Let us begin with the starting design, a minibinder of 66 residues, and its target, a bacterial four-helix bundle protein.

Target sequence: MRNFRELEIWQLGMQLAIKIYPLTEDWPQVHLFRLTAQILGASSAVPTNIAEGCGRSSDRDFKRYLEYALGEAFETETQVLLAFSYKLLTENEKDELIEDLHLLQRKINAFIQAIK

Starting binder sequence: RRSYTLTPAQVRDFLEIVLEAVADKSDRAILALVEGIGRAAPDPAFRAAGEFRSLEELREYVRRLQ

Predicted starting complex, target first:
């Protein structure tokens, strides 16, 4: 049984989600139920999938939820790039988030590969 | 770029988005997410959301934010 709070991938996922939400708070309302909802949903789902996987009894199920988390991290990256193209993020904000996302994606993938 | 805290209504809107996005996850995983946000965020309405022990209590709290 794993304590997800001790996993670096969960901690990084939480840090990313917490960093993203305040960046969206001043986005135009026209984006609220599309782009804003998508980026907040995907970024929040990363640590949530990791925590869910830690509650599973088999390594196969754990790995599956980590794969879901990796997919959400890729979706989050896509939404960051789209938000930048709409000028909702500065270049510095986008670069910092992309760097964080690439680190998170690499670490989740490494964790998946280490499971049988 | 960001210079203000969220109003209770804005916190409600963001939490509704987040909770809908993770609705298929266990109560434990959802509560851990919201607790983490609440402890790190400067906004009072977010911090209070991190204090609930059940998803039912959290949803009731979110529903009352205005």
């Amino acid at each position: 049984m794993r304590n997800f709070r001790e996993l670096e991938i969960w901690q990084l996922g939480m840090q990313l989600a917490i960093k993203i939400y305040p960046l969206t708070e001043d986005w135009p309302q026209v984006h609220l139920f599309r782009l804003t909802a998508q980026i907040l949903g995907a970024s929040s789902a990363v640590p949530t999938n990791i925590a869910e996987g830690c509650g599973r009894s088999s390594d196969r199920d754990f790995k599956r939820y980590l794969e879901y988390a990796l997919g959400e991290a890729f979706e989050t990256e896509t939404q960051v790039l789209l938000a930048f193209s709409y000028k909702l993020l500065t270049e510095n904000e986008k670069d910092e988030l992309i760097e964080d996302l690439h680190l998170l994606q690499r670490k989740i993938n490494a964790f998946i590969q280490a499971i049988k | 770029r960001r210079s203000y805290t969220l109003t209770p209504a804005q916190v409600r809107d963001f939490l509704e988005i987040v909770l809908e996005a993770v609705a298929d996850k266990s109560d434990r995983a959802i509560l851990a997410l919201v607790e983490g946000i609440g402890r790190a965020a400067p906004d009072p309405a977010f911090r209070a959301a991190g204090e609930f022990r059940s998803l039912e209590e959290l949803r009731e709290y979110v529903r009352r934010l205005q």

The binder lay with two helices against the target. From the first, Ile17, Val18, Ala21 and Val22 covered a target stretch running from Ala37 to Thr48. In the connecting loop, the binder's Lys25 rested on the target's Thr48, and its Ser26 hydrogen-bonded to Glu52. The second helix reached the target's Phe4, Met14, Ile18, Ser44, Ala51 and Glu52.

Every structure here was computed, and every effect on binding is a prediction from the modelled interface rather than a measurement. Each trial edited the best design so far, which I will call the template.

## Trial 1: S26T

The first edit, S26T, was in the binder's loop, where serine made two hydrogen bonds to the target's Glu52, one involving backbone. The predicted effect on binding was about neutral, so the template stayed as it was. Threonine kept both bonds and also packed against Glu52. Its hydroxyl probably did the same job as serine's, with the extra methyl adding little.

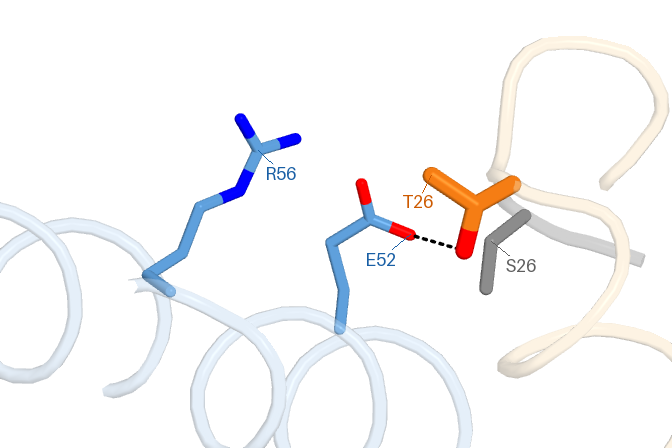
S26T beside the target's Glu52 and Arg56, with the old side chain in gray, the new one in orange and target residues in blue. Here and below, any dashes link polar atoms that lie close in one sampled model; the text counts only contacts that most of the models share.

## Trial 2: A29V

Ala29, in the binder's second helix, sat against the target's Ala51 and Glu52. When A29V was introduced, the predicted verdict for binding was impairment, and alanine stayed. The variant had no reliable placement on the target, so we cannot read its contacts. Two extra methyl groups may have been too much where the chains came so close.

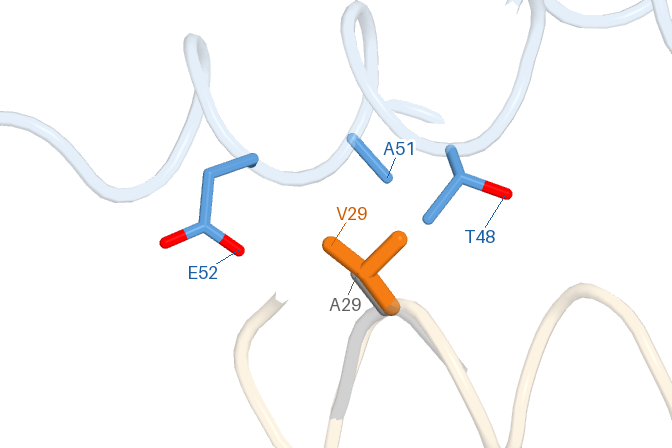
A29V laid onto the template's pose, with the target's Thr48, Ala51 and Glu52.

## Trial 3: A29K

A29K gave that same alanine's place to a long, positively charged side chain, which could in principle pair with the target's Glu52. Predicted affinity stood below the template's, and the edit was dropped. Again the complex was too uncertain to interpret. Any attraction between the charges apparently failed to make up for the added bulk.

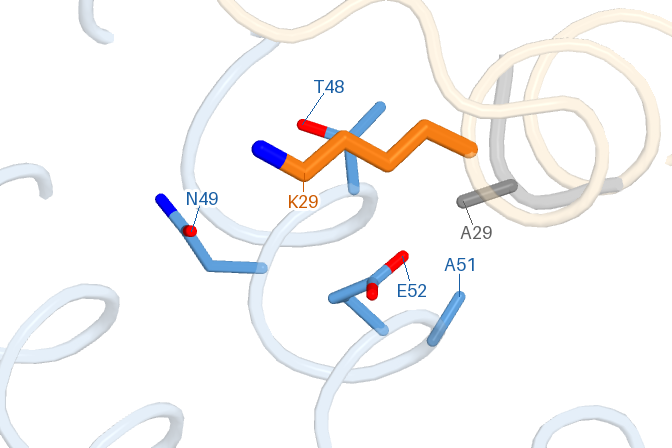
A29K near the target's Thr48, Asn49, Ala51 and Glu52.

## Trial 4: A29F

With A29F, an aromatic ring replaced the methyl that touched the target's Ala51 and Glu52. This rendered the binder far less sticky in the prediction, and it too was discarded. No dependable pose emerged. Branched, charged and aromatic replacements had all lost, the largest by the most, which suggests a shortage of room.

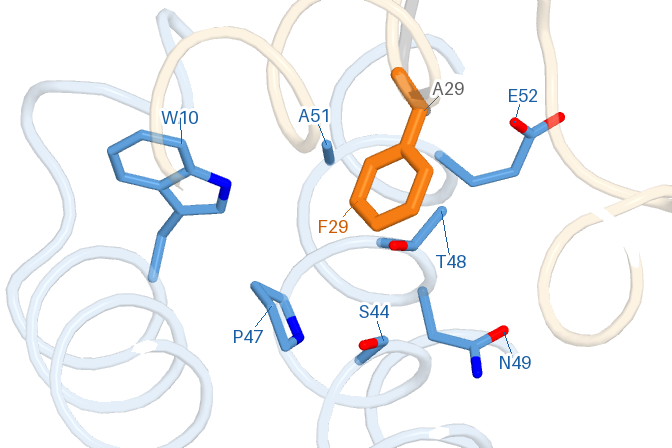
A29F laid onto the template's pose, among target residues including Trp10, Pro47, Thr48, Ala51 and Glu52.

## Trial 5: S26R

Back in the binder's loop, S26R traded the serine that bonded twice to the target's Glu52 for arginine. Set against the template, it came out worse in predicted binding and was not kept. The binder's position was left in doubt. I would infer that a long, charged side chain was a poor substitute for a hydroxyl close to the backbone.

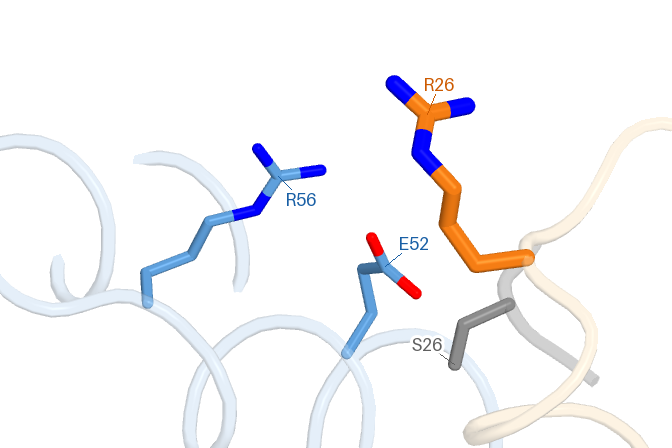
S26R with the target's Glu52 and Arg56.

## Trial 6: F14Y

F14Y added a hydroxyl to a ring in the binder's first helix that only grazed the target's Leu40. The predicted effect on binding was favorable, and this design became the template. Tyrosine hydrogen-bonded to the backbone of the target's Ala17 and packed against its Tyr21. The hydroxyl probably anchored a ring that had been contributing little.

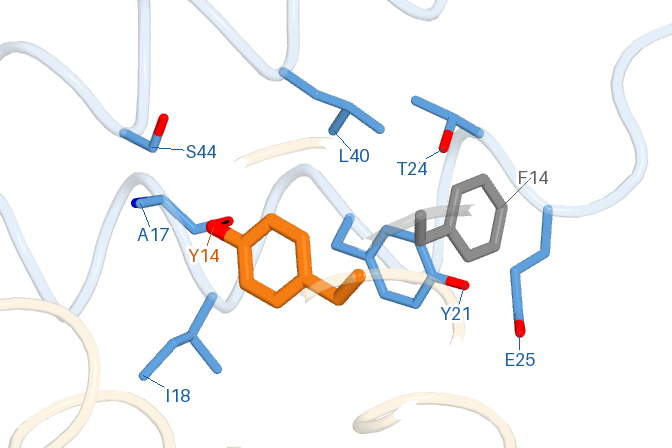
F14Y among target residues including Ala17, Ile18, Tyr21 and Leu40.

## Trial 7: S26H

S26H put histidine, another hydrogen-bonding residue, in place of the binder serine that held the target's Glu52. The computed verdict was weaker binding, so serine remained. Histidine retained the backbone bond to Glu52 but lost the other. Taken with threonine and arginine, this suggests that the site favored a short side chain bearing a hydroxyl.

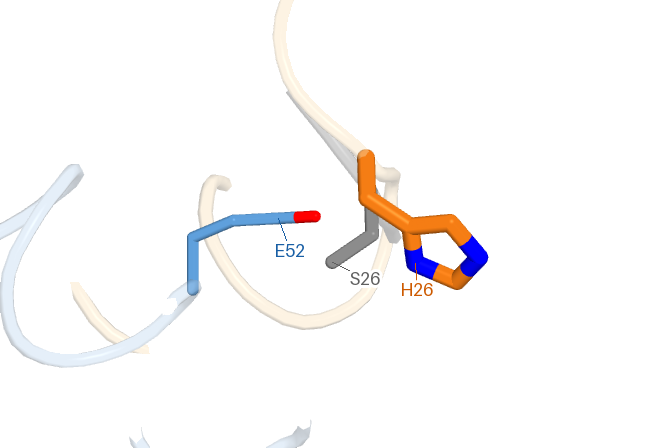
S26H next to the target's Glu52.

## Trial 8: L33I

The binder's Leu33, in the second helix, lay against the target's Met14 and Ser44. After L33I, predicted affinity fell below that of the template, which was retained. Isoleucine still touched Met14, but exchanged Ser44 for Pro47. The two side chains are the same size, so shape probably mattered: branching next to the backbone may have filled this space less well.

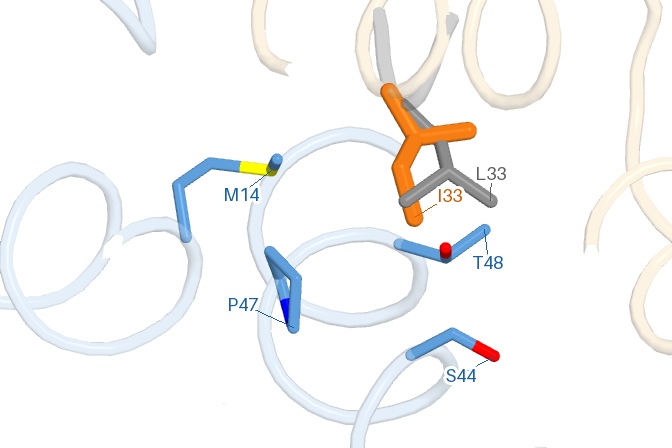
L33I with the target's Met14, Ser44, Pro47 and Thr48.

## Trial 9: R28M

R28M removed a positive charge from the binder's second helix, where Arg28 in the current template rested on the target's Gly55. The edit left the binder about as sticky as before in the prediction, and was not adopted. Methionine merely brushed the target's Phe4, Ala51, Glu52 and Gly55, and elsewhere the binder's Tyr4 lost contact with the target's Lys19. The charge at this position seemed dispensable.

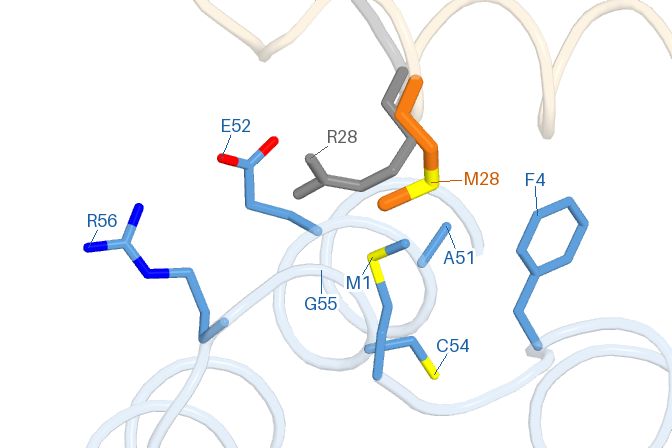
R28M near target residues including Phe4, Ala51, Glu52 and Gly55.

## Trial 10: A32L

One helical turn along, the binder's Ala32 packed against the target's Phe4, and A32L offered that ring a larger hydrophobic partner. Compared with the template, predicted binding was far worse, and alanine stayed. No trustworthy arrangement of the two chains was found. Leucine can pack well on aromatic rings, but here it may have had no space to do so.

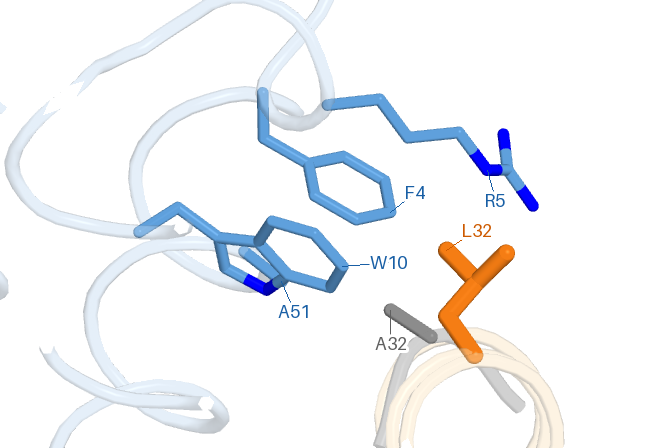
A32L beside the target's Phe4, Arg5, Trp10 and Ala51.

## Trial 11: G36S

G36S added a small polar side chain in the binder's second helix, where glycine made only glancing contact with the target's Trp10, Met14 and Ile18. The predicted effect was detrimental, and the edit was set aside. Serine packed against Met14 and the binder shifted, gaining and losing contacts through its N-terminal region. Glycine had probably let the helix lie close to a hydrophobic patch ill suited to a hydroxyl.

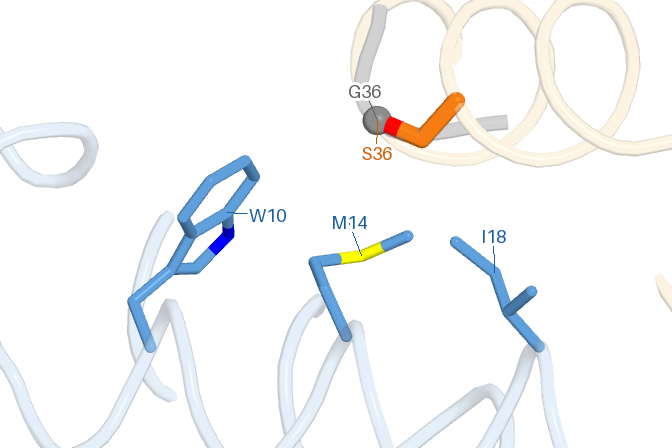
G36S facing the target's Trp10, Met14 and Ile18.

## Trial 12: A32Y

A32Y placed an aromatic ring where the binder's alanine met the target's Phe4. With this edit, the predicted verdict was impairment, and the template did not change. Tyrosine packed against both Phe4 and the target's Arg5, so an extra contact was no guarantee of a gain. Alanine seemed the best fit, although size alone cannot explain why tyrosine cost less than leucine.

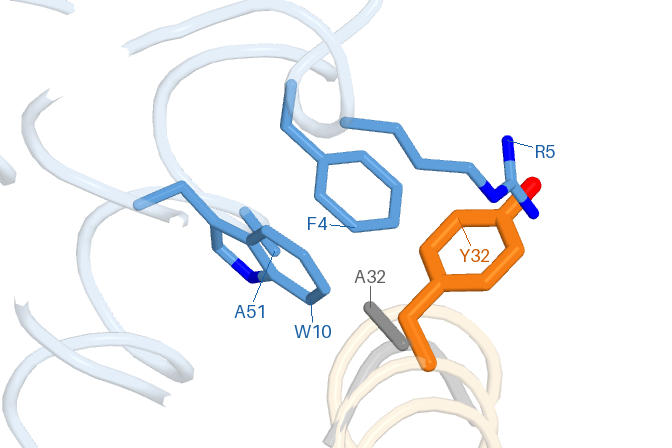
A32Y with the target's Phe4, Arg5, Trp10 and Ala51.

## Trial 13: L33F

L33F enlarged the binder leucine that touched the target's Met14 and Ser44. Predicted affinity stood above the template's, and this became the new template, with Tyr14 still aboard. Phenylalanine kept both contacts and added the target's Ala17 and Pro47. A flat ring probably spanned this surface better than leucine or isoleucine could.

The pose also shifted. The binder's Tyr14 gained the target's Leu40, its Leu6 moved from the target's Ile18 to Tyr21 and Glu25, and its Tyr4 and Gln10 each lost a contact.

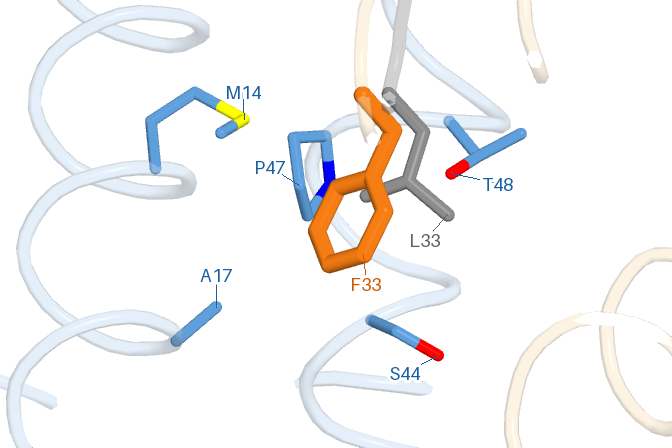
L33F among the target's Met14, Ala17, Ser44, Pro47 and Thr48.

## Trial 14: A41V

A41V was in the loop after the binder's second helix, where alanine only skimmed the target's Tyr21. It made the binder far less sticky in the prediction and was rejected. Valine found no stable partner, and the pose moved. The binder's Glu35 gained the target's Arg5, but Leu6, Ile17 and Lys25 of the binder lost their respective contacts with Glu25, Ala37 and Asn49. The damage was probably indirect, perhaps through the shape of the loop.

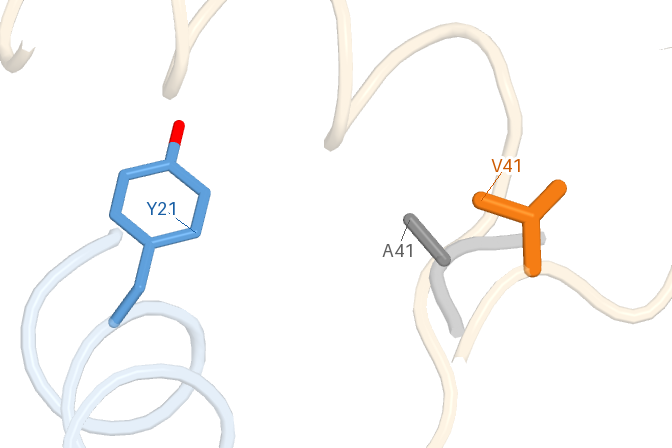
A41V near the target's Tyr21.

## Trial 15: L6I and I37V

Here two edits came together. L6I changed a binder loop residue resting on the target's Tyr21 and Glu25, while I37V shortened a second-helix residue touching the target's Met14, Ala17 and Ile18. Against the template, the pair came out better in predicted binding, and both were carried forward.

Ile6 kept only Tyr21, and Val37 only Ile18. Elsewhere, the binder's Arg28 gained the target's Phe4 and its Phe33 gained Thr48, while its Lys25 lost Thr48 and Tyr65. The helix may have settled more comfortably, but the contacts give no clear explanation, and neither edit can take the credit alone.

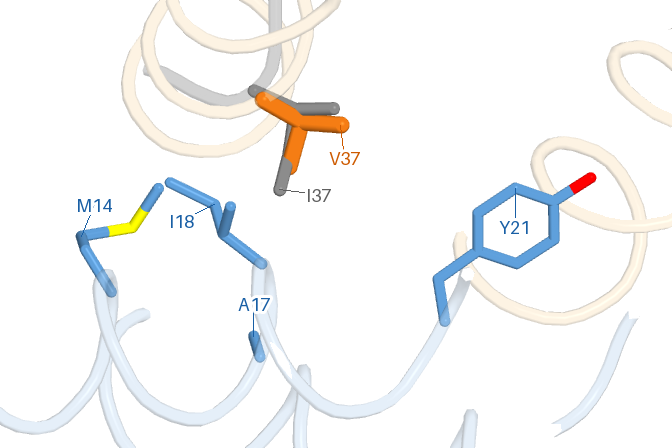
I37V with the target's Met14, Ala17, Ile18 and Tyr21.

## Trial 16: A41V

A41V was then tried on the updated template, in which the binder's Ala41 had no lasting contact with the target. The predicted effect was strongly detrimental, so alanine stayed. Valine made no lasting contact either. The binder's Tyr4 picked up the target's Lys19, Leu23 and Glu96, but its Tyr14, Ile17 and Val22 lost their hold on Leu40, Ala37 and Ala45, respectively. This second large loss suggests that the loop helped position the helices.

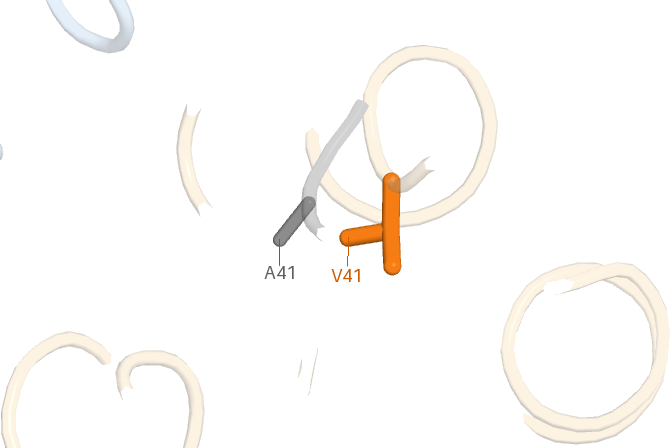
A41V, with no target residue close enough to be drawn.

## Trial 17: F46L

F46L replaced a ring in the binder's third helix that packed against the target's Tyr21. The predicted verdict for binding was improvement, and the edit was kept. Leucine still packed against Tyr21, and far away the binder's Lys25 regained the target's Tyr65. The smaller side chain may have eased the fit, though the local contacts do not show why.

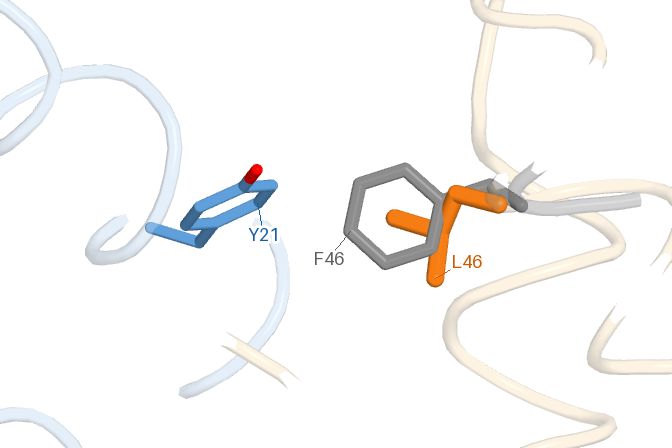
F46L beside the target's Tyr21.

## The design and its target

That last design was the best overall. It carried L6I, F14Y, L33F, I37V and F46L, had a confidently modelled interface, and was predicted to bind far better than the start.

Final binder sequence: RRSYTITPAQVRDYLEIVLEAVADKSDRAILAFVEGVGRAAPDPALRAAGEFRSLEELREYVRRLQ

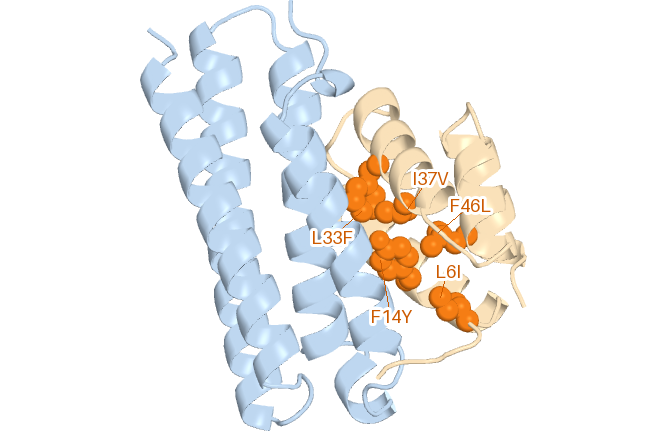
The whole final complex, with the target in pale blue, the binder in pale orange and the side chains that differ from the start as orange spheres.

So what did this target want? The predictions favored a largely hydrophobic interface, with aromatic rings in selected places. The binder's Phe33 spanned the target's Met14, Ala17, Ser44, Pro47 and Thr48. Its Tyr14 lay on the target's Tyr21 and Leu40, while leucine was preferred to phenylalanine at binder position 46. The binder's Val37 and Ala40 covered the target's Ile18. Its Ile17, Val18, Ala21 and Val22 covered the stretch from Ala37 to Thr48, although those four were never varied.

Among the polar contacts, the predictions favored serine or threonine at binder position 26, facing the target's Glu52. The final model also had salt bridges from the binder's Arg2 to the target's Asp26 and Glu93 and from its Glu35 to Arg5, plus hydrogen bonds from its Gln10 and Lys25 to the Glu25 backbone and Asn49, respectively. None of those four binder residues was tested.

Finally, the predictions argued against arginine or histidine at binder position 26, isoleucine at 33, and added bulk at 29, 32, 36 and 41. At those last four sites, the original alanine or glycine was favored over every replacement tried.